# A nanobody against a ChrR-like cupin domain

The target, a ChrR-like cupin domain-containing protein from Pseudomonadota: MVALTALLALPSSAGDGSAPEGFVEVPAHAVQWRPHPAVKGAEYAILLGRPDEAQPLVVRIKFPPRARVPPHTHLDARSYTVLAGQWQLGFGREFDTTRLITYEAGSFYRLPAGTPHFQMSGDAGAIIQIESMGPTGTRFFEQ

The starting nanobody (VHH): QVQLQESGGGLVQAGGSLRLSCAASGNISSIDDMGWYRQAPGKEREFVAAILGYGFKNYADSVKGRFTISRDNAKNTVYLQMNSLKPEDTAVYYCASGSKKYWGQGTQVTVSS

The predicted pose of the binder on its target:
């Protein structure tokens, strides 16, 4: 006879209607956009976590039209959600527009750590959300 | 399934202004983001401006500071306010969905010197 082991969830402090410890929210109007250090004209916002810590990280990025992200890898695996516009992904160590796959708003993909890839926003730009487990890192291939 | 109709084009002197409208009808719940493109004779169609979700607006470098895109959600209408018009702005202006799945028929803008 195999014993059934139940995993009990800890009770939330929200039982009195207050937000529980660890609750995090960023309403749309409260998103704090900052210039992106690597992509001219792009802006990013960190919604959750810190890039250098081993914890969940949620980042949003706004891209101007036809912005290119040169070939690179990430230390971390990343989940991408396209929130608006079109976002394009290609694999390899050399930028090649003929190899770009186009993802429309609503699309999702997960990129394994260490995967060589390059990206481009569509004609109207894009907004993406990136989710990962930190620590994060990005390494560009030399041009 | 979705129809886009431009209006507001015409003839204007250099330095003048026009306001284009793009009214959306049909199954508007399938409309993604909205943008403006233009095509001059003998040239390829080029991006002008777009308004994306979360209020994010993008402009081609050639029109930044002169053109303003806006949206009236109650009327399902997107506008392009074009100020300080130049002869090189002369083109047929097209409204399109962000996916480029739906296009309007275009409206002519002619800027005389």
């Amino acid at each position: 006879m195999v014993a059934l082991t139940a995993l009990l969830a800890l009770p939330s402090s929200a039982g009195d209607g207050s937000a529980p410890e660890g609750f995090v929210e960023v309403p749309a109007h409260a998103v704090q956009w900052r210039p992106h250090p690597a992509v001219k004209g792009a802006e990013y916002a960190i919604l959750l976590g810190r890039p250098d810590e081993a914890q969940p990280l949620v980042v949003r990025i706004k891209f101007p039209p036809r912005a290119r992200v040169p070939p690179h890898t990430h230390l971390d695996a990343r989940s991408y959600t396209v929130l608006a516009g079109q976002w394009q992904l290609g694999f390899g160590r050399e930028f090649d527009t003929t190899r770009l796959i186009t993802y429309e708003a609503g699309s999702f993909y997960r990129l394994p750590a260490g995967t060589p890839h390059f990206q481009m926003s569509g004609d109207a730009g894009a907004i993406i959300q990136i989710e990962s487990m930190g620590p994060t890192g990005t390494r560009f291939f030399e041009q | 399934q979705v129809q886009l109709q431009e209006s507001g084009g015409g003839l204007v002197q250099a330095g003048g202004s026009l306001r284009l409208s793009c009214a959306a009808s049909g199954n508007i719940s399938s409309i993604d983001d909205m943008g403006w493109y233009r095509q001059a004779p003998g040239k390829e169609r080029e991006f002008v401006a777009a308004i994306l979700g979360y209020g994010f607006k993008n402009y081609a470098d050639s029109v930044k500071g002169r053109f303003t895109i806006s949206r009236d959600n109650a009327k399902n209408t997107v506008y392009l306010q074009m100020n300080s018009l130049k002869p090189e702005d002369t083109a047929v202006y097209y409204c399109a969905s962000g996916s480029k799945k739906y296009w309007g028929q275009g409206t002519q803008v002619t800027v005389s010197s």

Residues are numbered sequentially along each chain, not by an antibody scheme. The site lay on target strands bearing K62, F63, A84, Q86 and I127, and on neighboring loops that included P65, G85, D123 and A124. The nanobody's CDR2 spread across this surface, while framework residues Y37 and F47 rested against target D123. In CDR1, D33 hydrogen-bonded to the backbone of target G85, and in CDR3, K100 formed a salt bridge with target D123.

All structures and outcomes here were computed, not measured, with each effect inferred by comparing predicted interfaces. Every variant was built on the best design so far and judged against it.

## The CDR2 face and neighboring CDR3

The first variant combined F56W and N58H. Binder F56 had lain against target K62, F63 and I127, while N58 had touched target P65 and hydrogen-bonded to the backbone of A124. For binding to the target, the pair was predicted to be very harmful. No reliable bound arrangement emerged, and the pair was dropped. Both side chains grew, so crowding was a plausible cause, but neither mutation could be blamed individually.

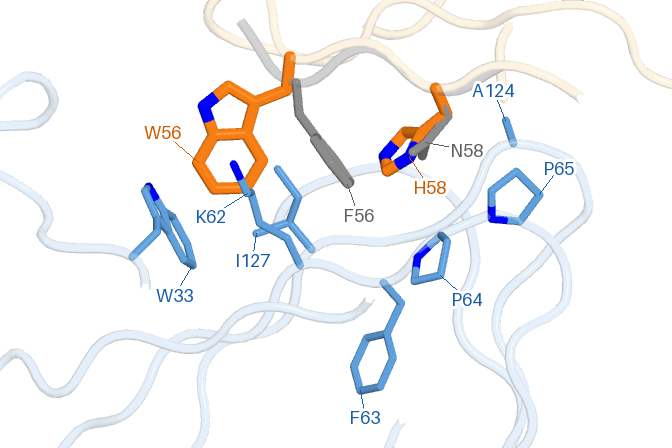
F56W and N58H laid onto the earlier design's pose near target K62, F63, P65 and A124, with old side chains in gray, new ones in orange and target residues in blue. Dashes in these pictures mark polar contacts in a single prediction; only those that persist from model to model count as bonds in the text.

Next, Y54I replaced a CDR2 tyrosine that had touched target L83. With this mutation, the nanobody likely ranked alongside the starting design as a binder. The isoleucine met target A28 instead, and binder F56 picked up a contact with target W33. One hydrophobic contact seemed to have been traded for another, and the tyrosine stayed.

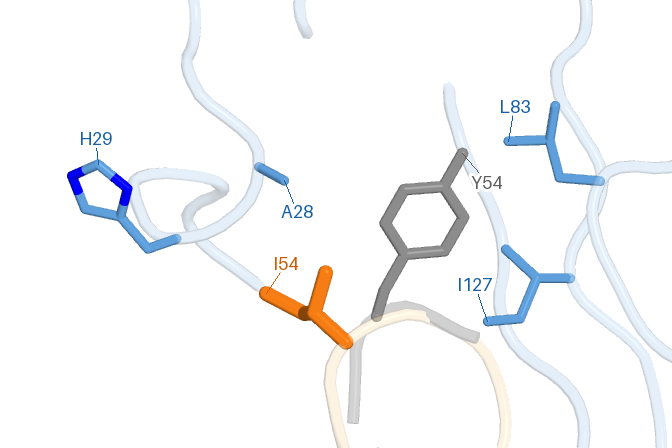
Y54I with target A28, H29, L83 and I127.

In CDR3, S99R changed a serine that had only grazed target Q86 and E104. As a result, predicted affinity decreased sharply. The variant could not be placed on the target with confidence and was discarded. An arginine near a glutamate might look like a salt bridge in waiting, but a long side chain also needs room, which this position may have lacked.

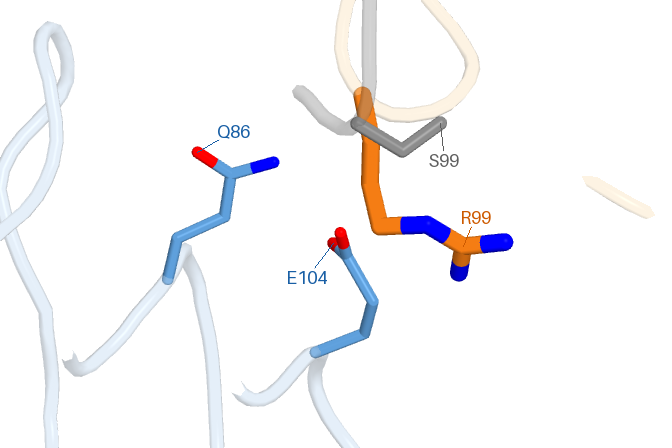
S99R with target Q86 and E104.

L52M and Y54R were made together, at CDR2 residues that had contacted target A124 and L83, respectively. The modelled effect on binding was strongly harmful. The complex had no dependable structure, and neither mutation was kept. A flexible methionine may have fitted poorly, or the arginine's charge may have been unwelcome near target R60.

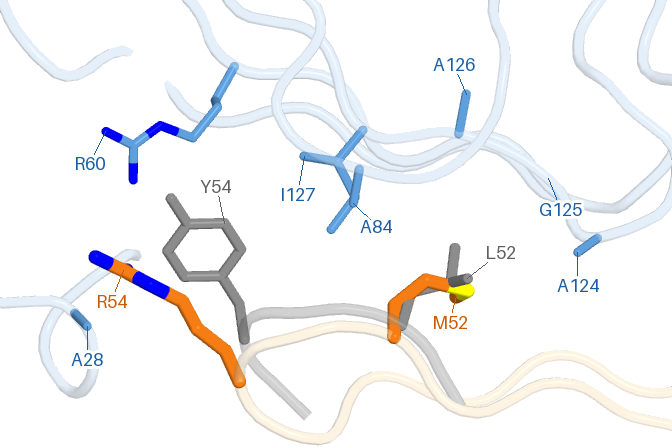
L52M and Y54R laid onto the earlier design's pose near target A28, R60, A84, A124 and I127.

The same leucine and tyrosine, still against target A124 and L83, were then changed by L52V and Y54W. This nanobody was expected to rank far below the best design so far. Its placement was again uncertain, and it was set aside. Valine could have left a gap, or tryptophan could have been too bulky, and the double variant could not distinguish the two.

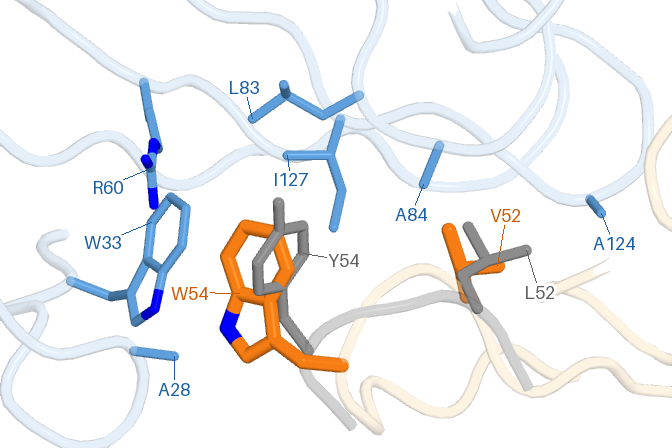
L52V and Y54W with target A28, W33, L83, A84, A124 and I127.

F56Y added a hydroxyl to the binder ring that lay against target K62, F63 and I127. Computed affinity increased, and this variant became the best design so far. The tyrosine preserved those contacts and added a hydrogen bond to the backbone of target F63. The gain probably came from reaching a backbone partner without disturbing the fit of the ring.

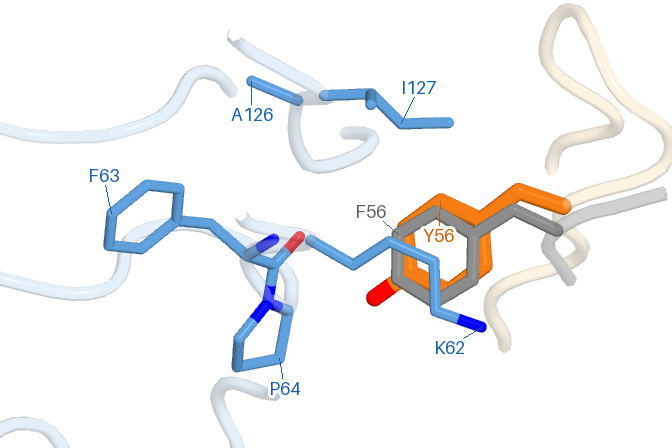
F56Y with target K62, F63, P64, A126 and I127.

N58F replaced the binder asparagine that touched target P65 and hydrogen-bonded to the A124 backbone. For binding, the mutation was predicted to be severely harmful. No credible pose was found, and the asparagine was retained. Phenylalanine is larger and has no side-chain group able to make that bond. Together with the earlier variant containing N58H, this suggested that a small amide suited the position better than a ring.

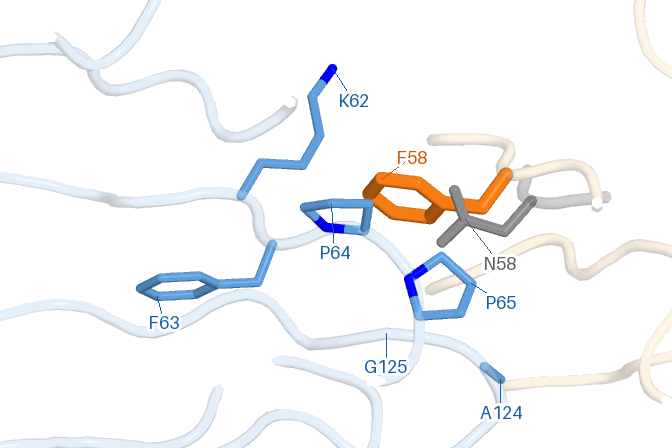
N58F with target F63, P64, P65, A124 and G125.

Another variant paired Y54H with the reversion Y56F. Binder Y54 was then touching target L83 and I127, and Y56 held its ring contacts and its bond to the target F63 backbone. With both mutations, the nanobody likely ranked below the best design so far, so both tyrosines stayed. The histidine met target A28, and F56 kept the ring contacts but lost the hydrogen bond. Binder N58 gained a bond to that same backbone and a contact with target P64, while L52 lost touch with target G85. Removing the hydroxyl at 56 probably contributed, given its earlier benefit, although the histidine's share was unknown.

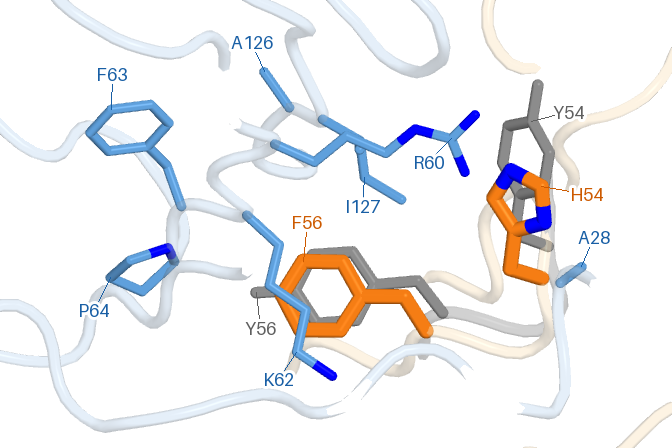
Y54H and Y56F with target A28, R60, K62, F63 and I127.

## Around target A84, Q86 and A124

G98T gave a side chain to a CDR3 glycine that had made only slight contact with target Q86. Predicted affinity increased, and the mutation was carried forward. The threonine hydrogen-bonded to Q86 through both its backbone and its side chain, and it rested against target A124. Elsewhere, binder Y54 left target L83 for A28 and a hydrogen bond with R60, while binder F47 and L52 lost their respective contacts with target P65 and A124. With a hydroxyl and a methyl group, threonine seemed well matched to a spot between a glutamine and an alanine. It may also have stiffened the loop.

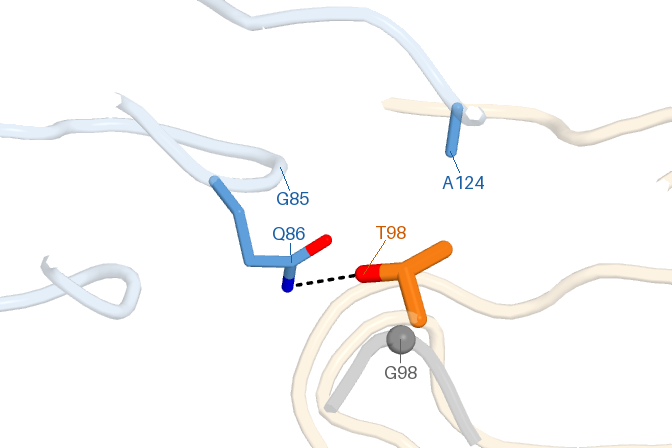
G98T with target G85, Q86 and A124.

I31N and L52I followed as a pair. In CDR1, I31 had made no consistent contact, and in CDR2, L52 was now touching target A84. For binding to the target, the combination was computed to be beneficial, and both mutations were kept. N31 reached target A105, while I52 retained A84 and extended to A124, G125, A126 and I127. Binder F47 regained target P65, N58 settled against target A124, and binder D32 was no longer close to the like charge of target E104. Binder Y54 gave up target R60 and I127. Isoleucine's shape may have suited this patch of mostly small residues, but the new CDR1 contact and the eased repulsion could also have explained the gain.

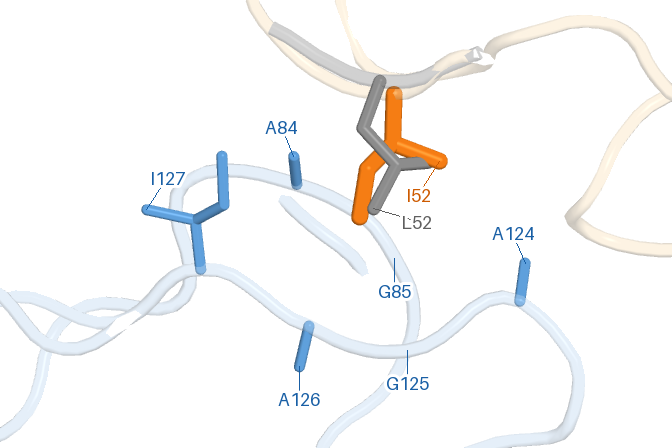
L52I with target A84, G85, A124, G125, A126 and I127.

S99T added a methyl group to the CDR3 serine at the fringe of target Q86 and E104. With it, the nanobody was expected to rank far below the best design so far, and the serine was retained. The threonine made equally slight contact, yet binder Y56 lost both its hydrogen bond and its ring contact with target F63. The local contacts did not explain so large an effect. Since arginine had also fared badly here, extra bulk at 99 may have disturbed how the whole nanobody sat.

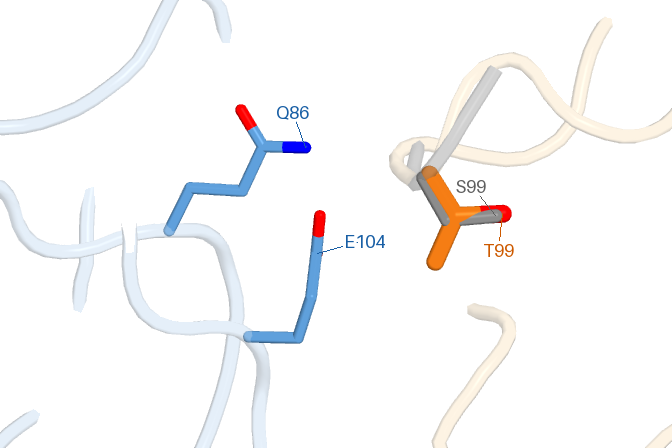
S99T with target Q86 and E104.

## The CDR1 and CDR2 loops

Y56D put an aspartate in place of the binder tyrosine that lay against target K62, F63 and I127 and bonded to the F63 backbone. Modelled affinity decreased steeply, and the variant was rejected. The nanobody shifted its pose, the aspartate found no lasting partner, and binder N58 lost its close fit against target A124. Although target K62 offered an opposite charge, a short carboxylate apparently could replace neither the ring's surface nor the hydroxyl's reach.

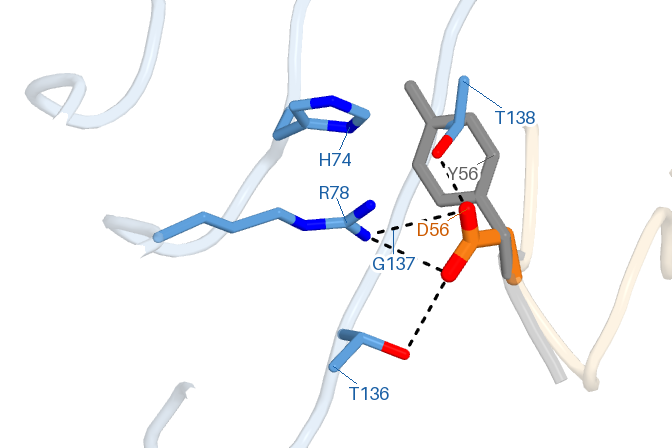
Y56D, with the earlier binder laid onto the variant's pose, and target H74, R78, T136, G137 and T138.

D33H altered a CDR1 aspartate that had begun with a hydrogen bond to target G85 but by now only brushed A84 and G85. Its predicted effect on binding was very harmful, so the aspartate stayed. The histidine lightly touched A84 alone. Binder Y56 left target F63 to lie against and hydrogen-bond with target W33, and binder N58 again lost its fit against target A124. The larger ring, or the loss of charge, may have nudged the nanobody out of register.

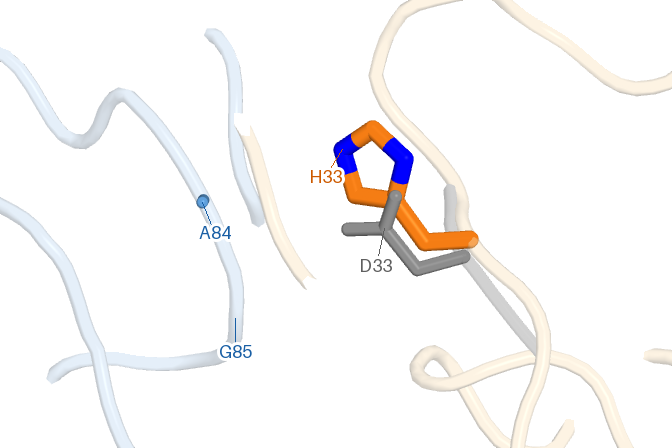
D33H with target A84 and G85.

G55D changed a CDR2 glycine that had no regular contact with the target. With this mutation, the nanobody likely ranked above the best design so far, and it took that design's place. The aspartate had no regular contact either. Neighboring Y54 gained a contact with target H29, while binder N58 eased away from target A124 but kept its backbone hydrogen bond. Direct contacts did not account for the improvement, which may have reflected a change in the loop's preferred shape.

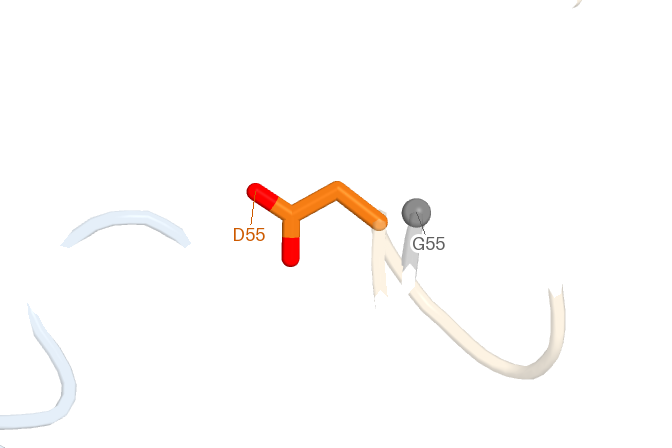
G55D, with no target residue close enough to be drawn.

N31Y was combined with Y54H. Binder N31 had touched target A105, and Y54 had rested against target A28 and H29. Predicted affinity held, and the pair was not adopted. Y31 reached target G106 as well as A105, whereas H54 made no persistent contact and binder I52 lost target I127. A gain in CDR1 may have offset a loss in CDR2, or neither change may have mattered much.

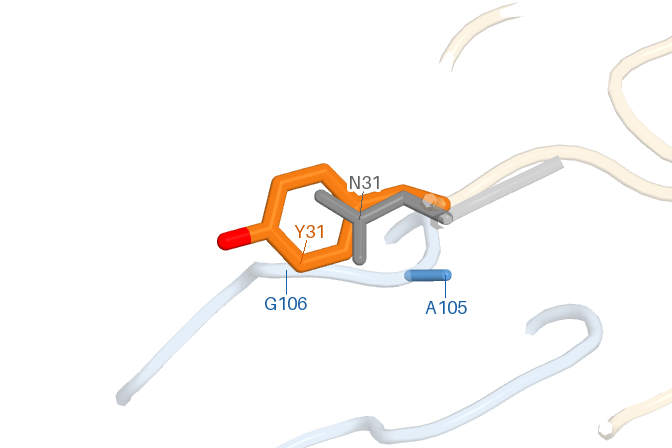
N31Y with target A105 and G106.

## The resulting interface

The best design overall carried I31N, L52I, G55D, F56Y and G98T. It was predicted to bind far better than the starting nanobody, with a confidently modelled interface.

Its sequence: QVQLQESGGGLVQAGGSLRLSCAASGNISSNDDMGWYRQAPGKEREFVAAIIGYDYKNYADSVKGRFTISRDNAKNTVYLQMNSLKPEDTAVYYCASTSKKYWGQGTQVTVSS

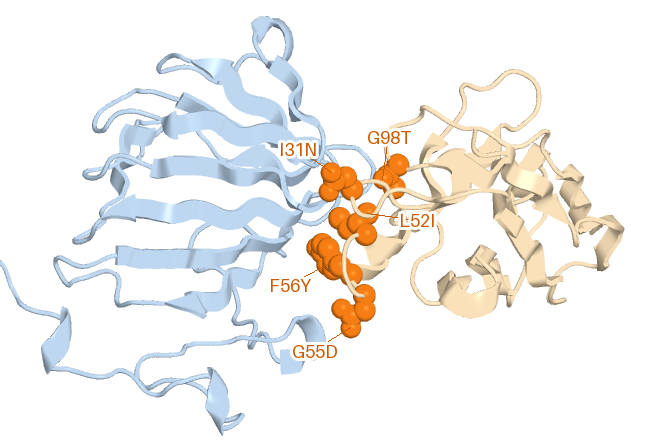
The whole final complex, with the target in pale blue, the binder in pale orange and side chains that differ from the start as orange spheres.

The predictions favored a binder that combined close packing with hydrogen bonds to the target's backbone. At binder position 56, they favored tyrosine, with its ring against target K62, F63 and I127 and a bond to the F63 backbone. At 58, they favored asparagine, beside target P65 and bonded to the A124 backbone. Threonine at 98 suited the space between target Q86 and A124. Isoleucine at 52 covered target A84 and the stretch from A124 to I127, although it was only tested together with N31, which touched target A105. Binder Y37, F47 and K100 surrounded target D123 with a hydrogen bond, packing and a salt bridge, but were never varied.

At the edge, binder position 54 accepted isoleucine in place of tyrosine, and aspartate was preferred to glycine at 55. The predictions argued against trading the ring at 56 for a short acid, placing a ring at 58 or 33, or enlarging the serine at 99. The results at 33 and 99 also showed that a residue making little contact was not necessarily free to change.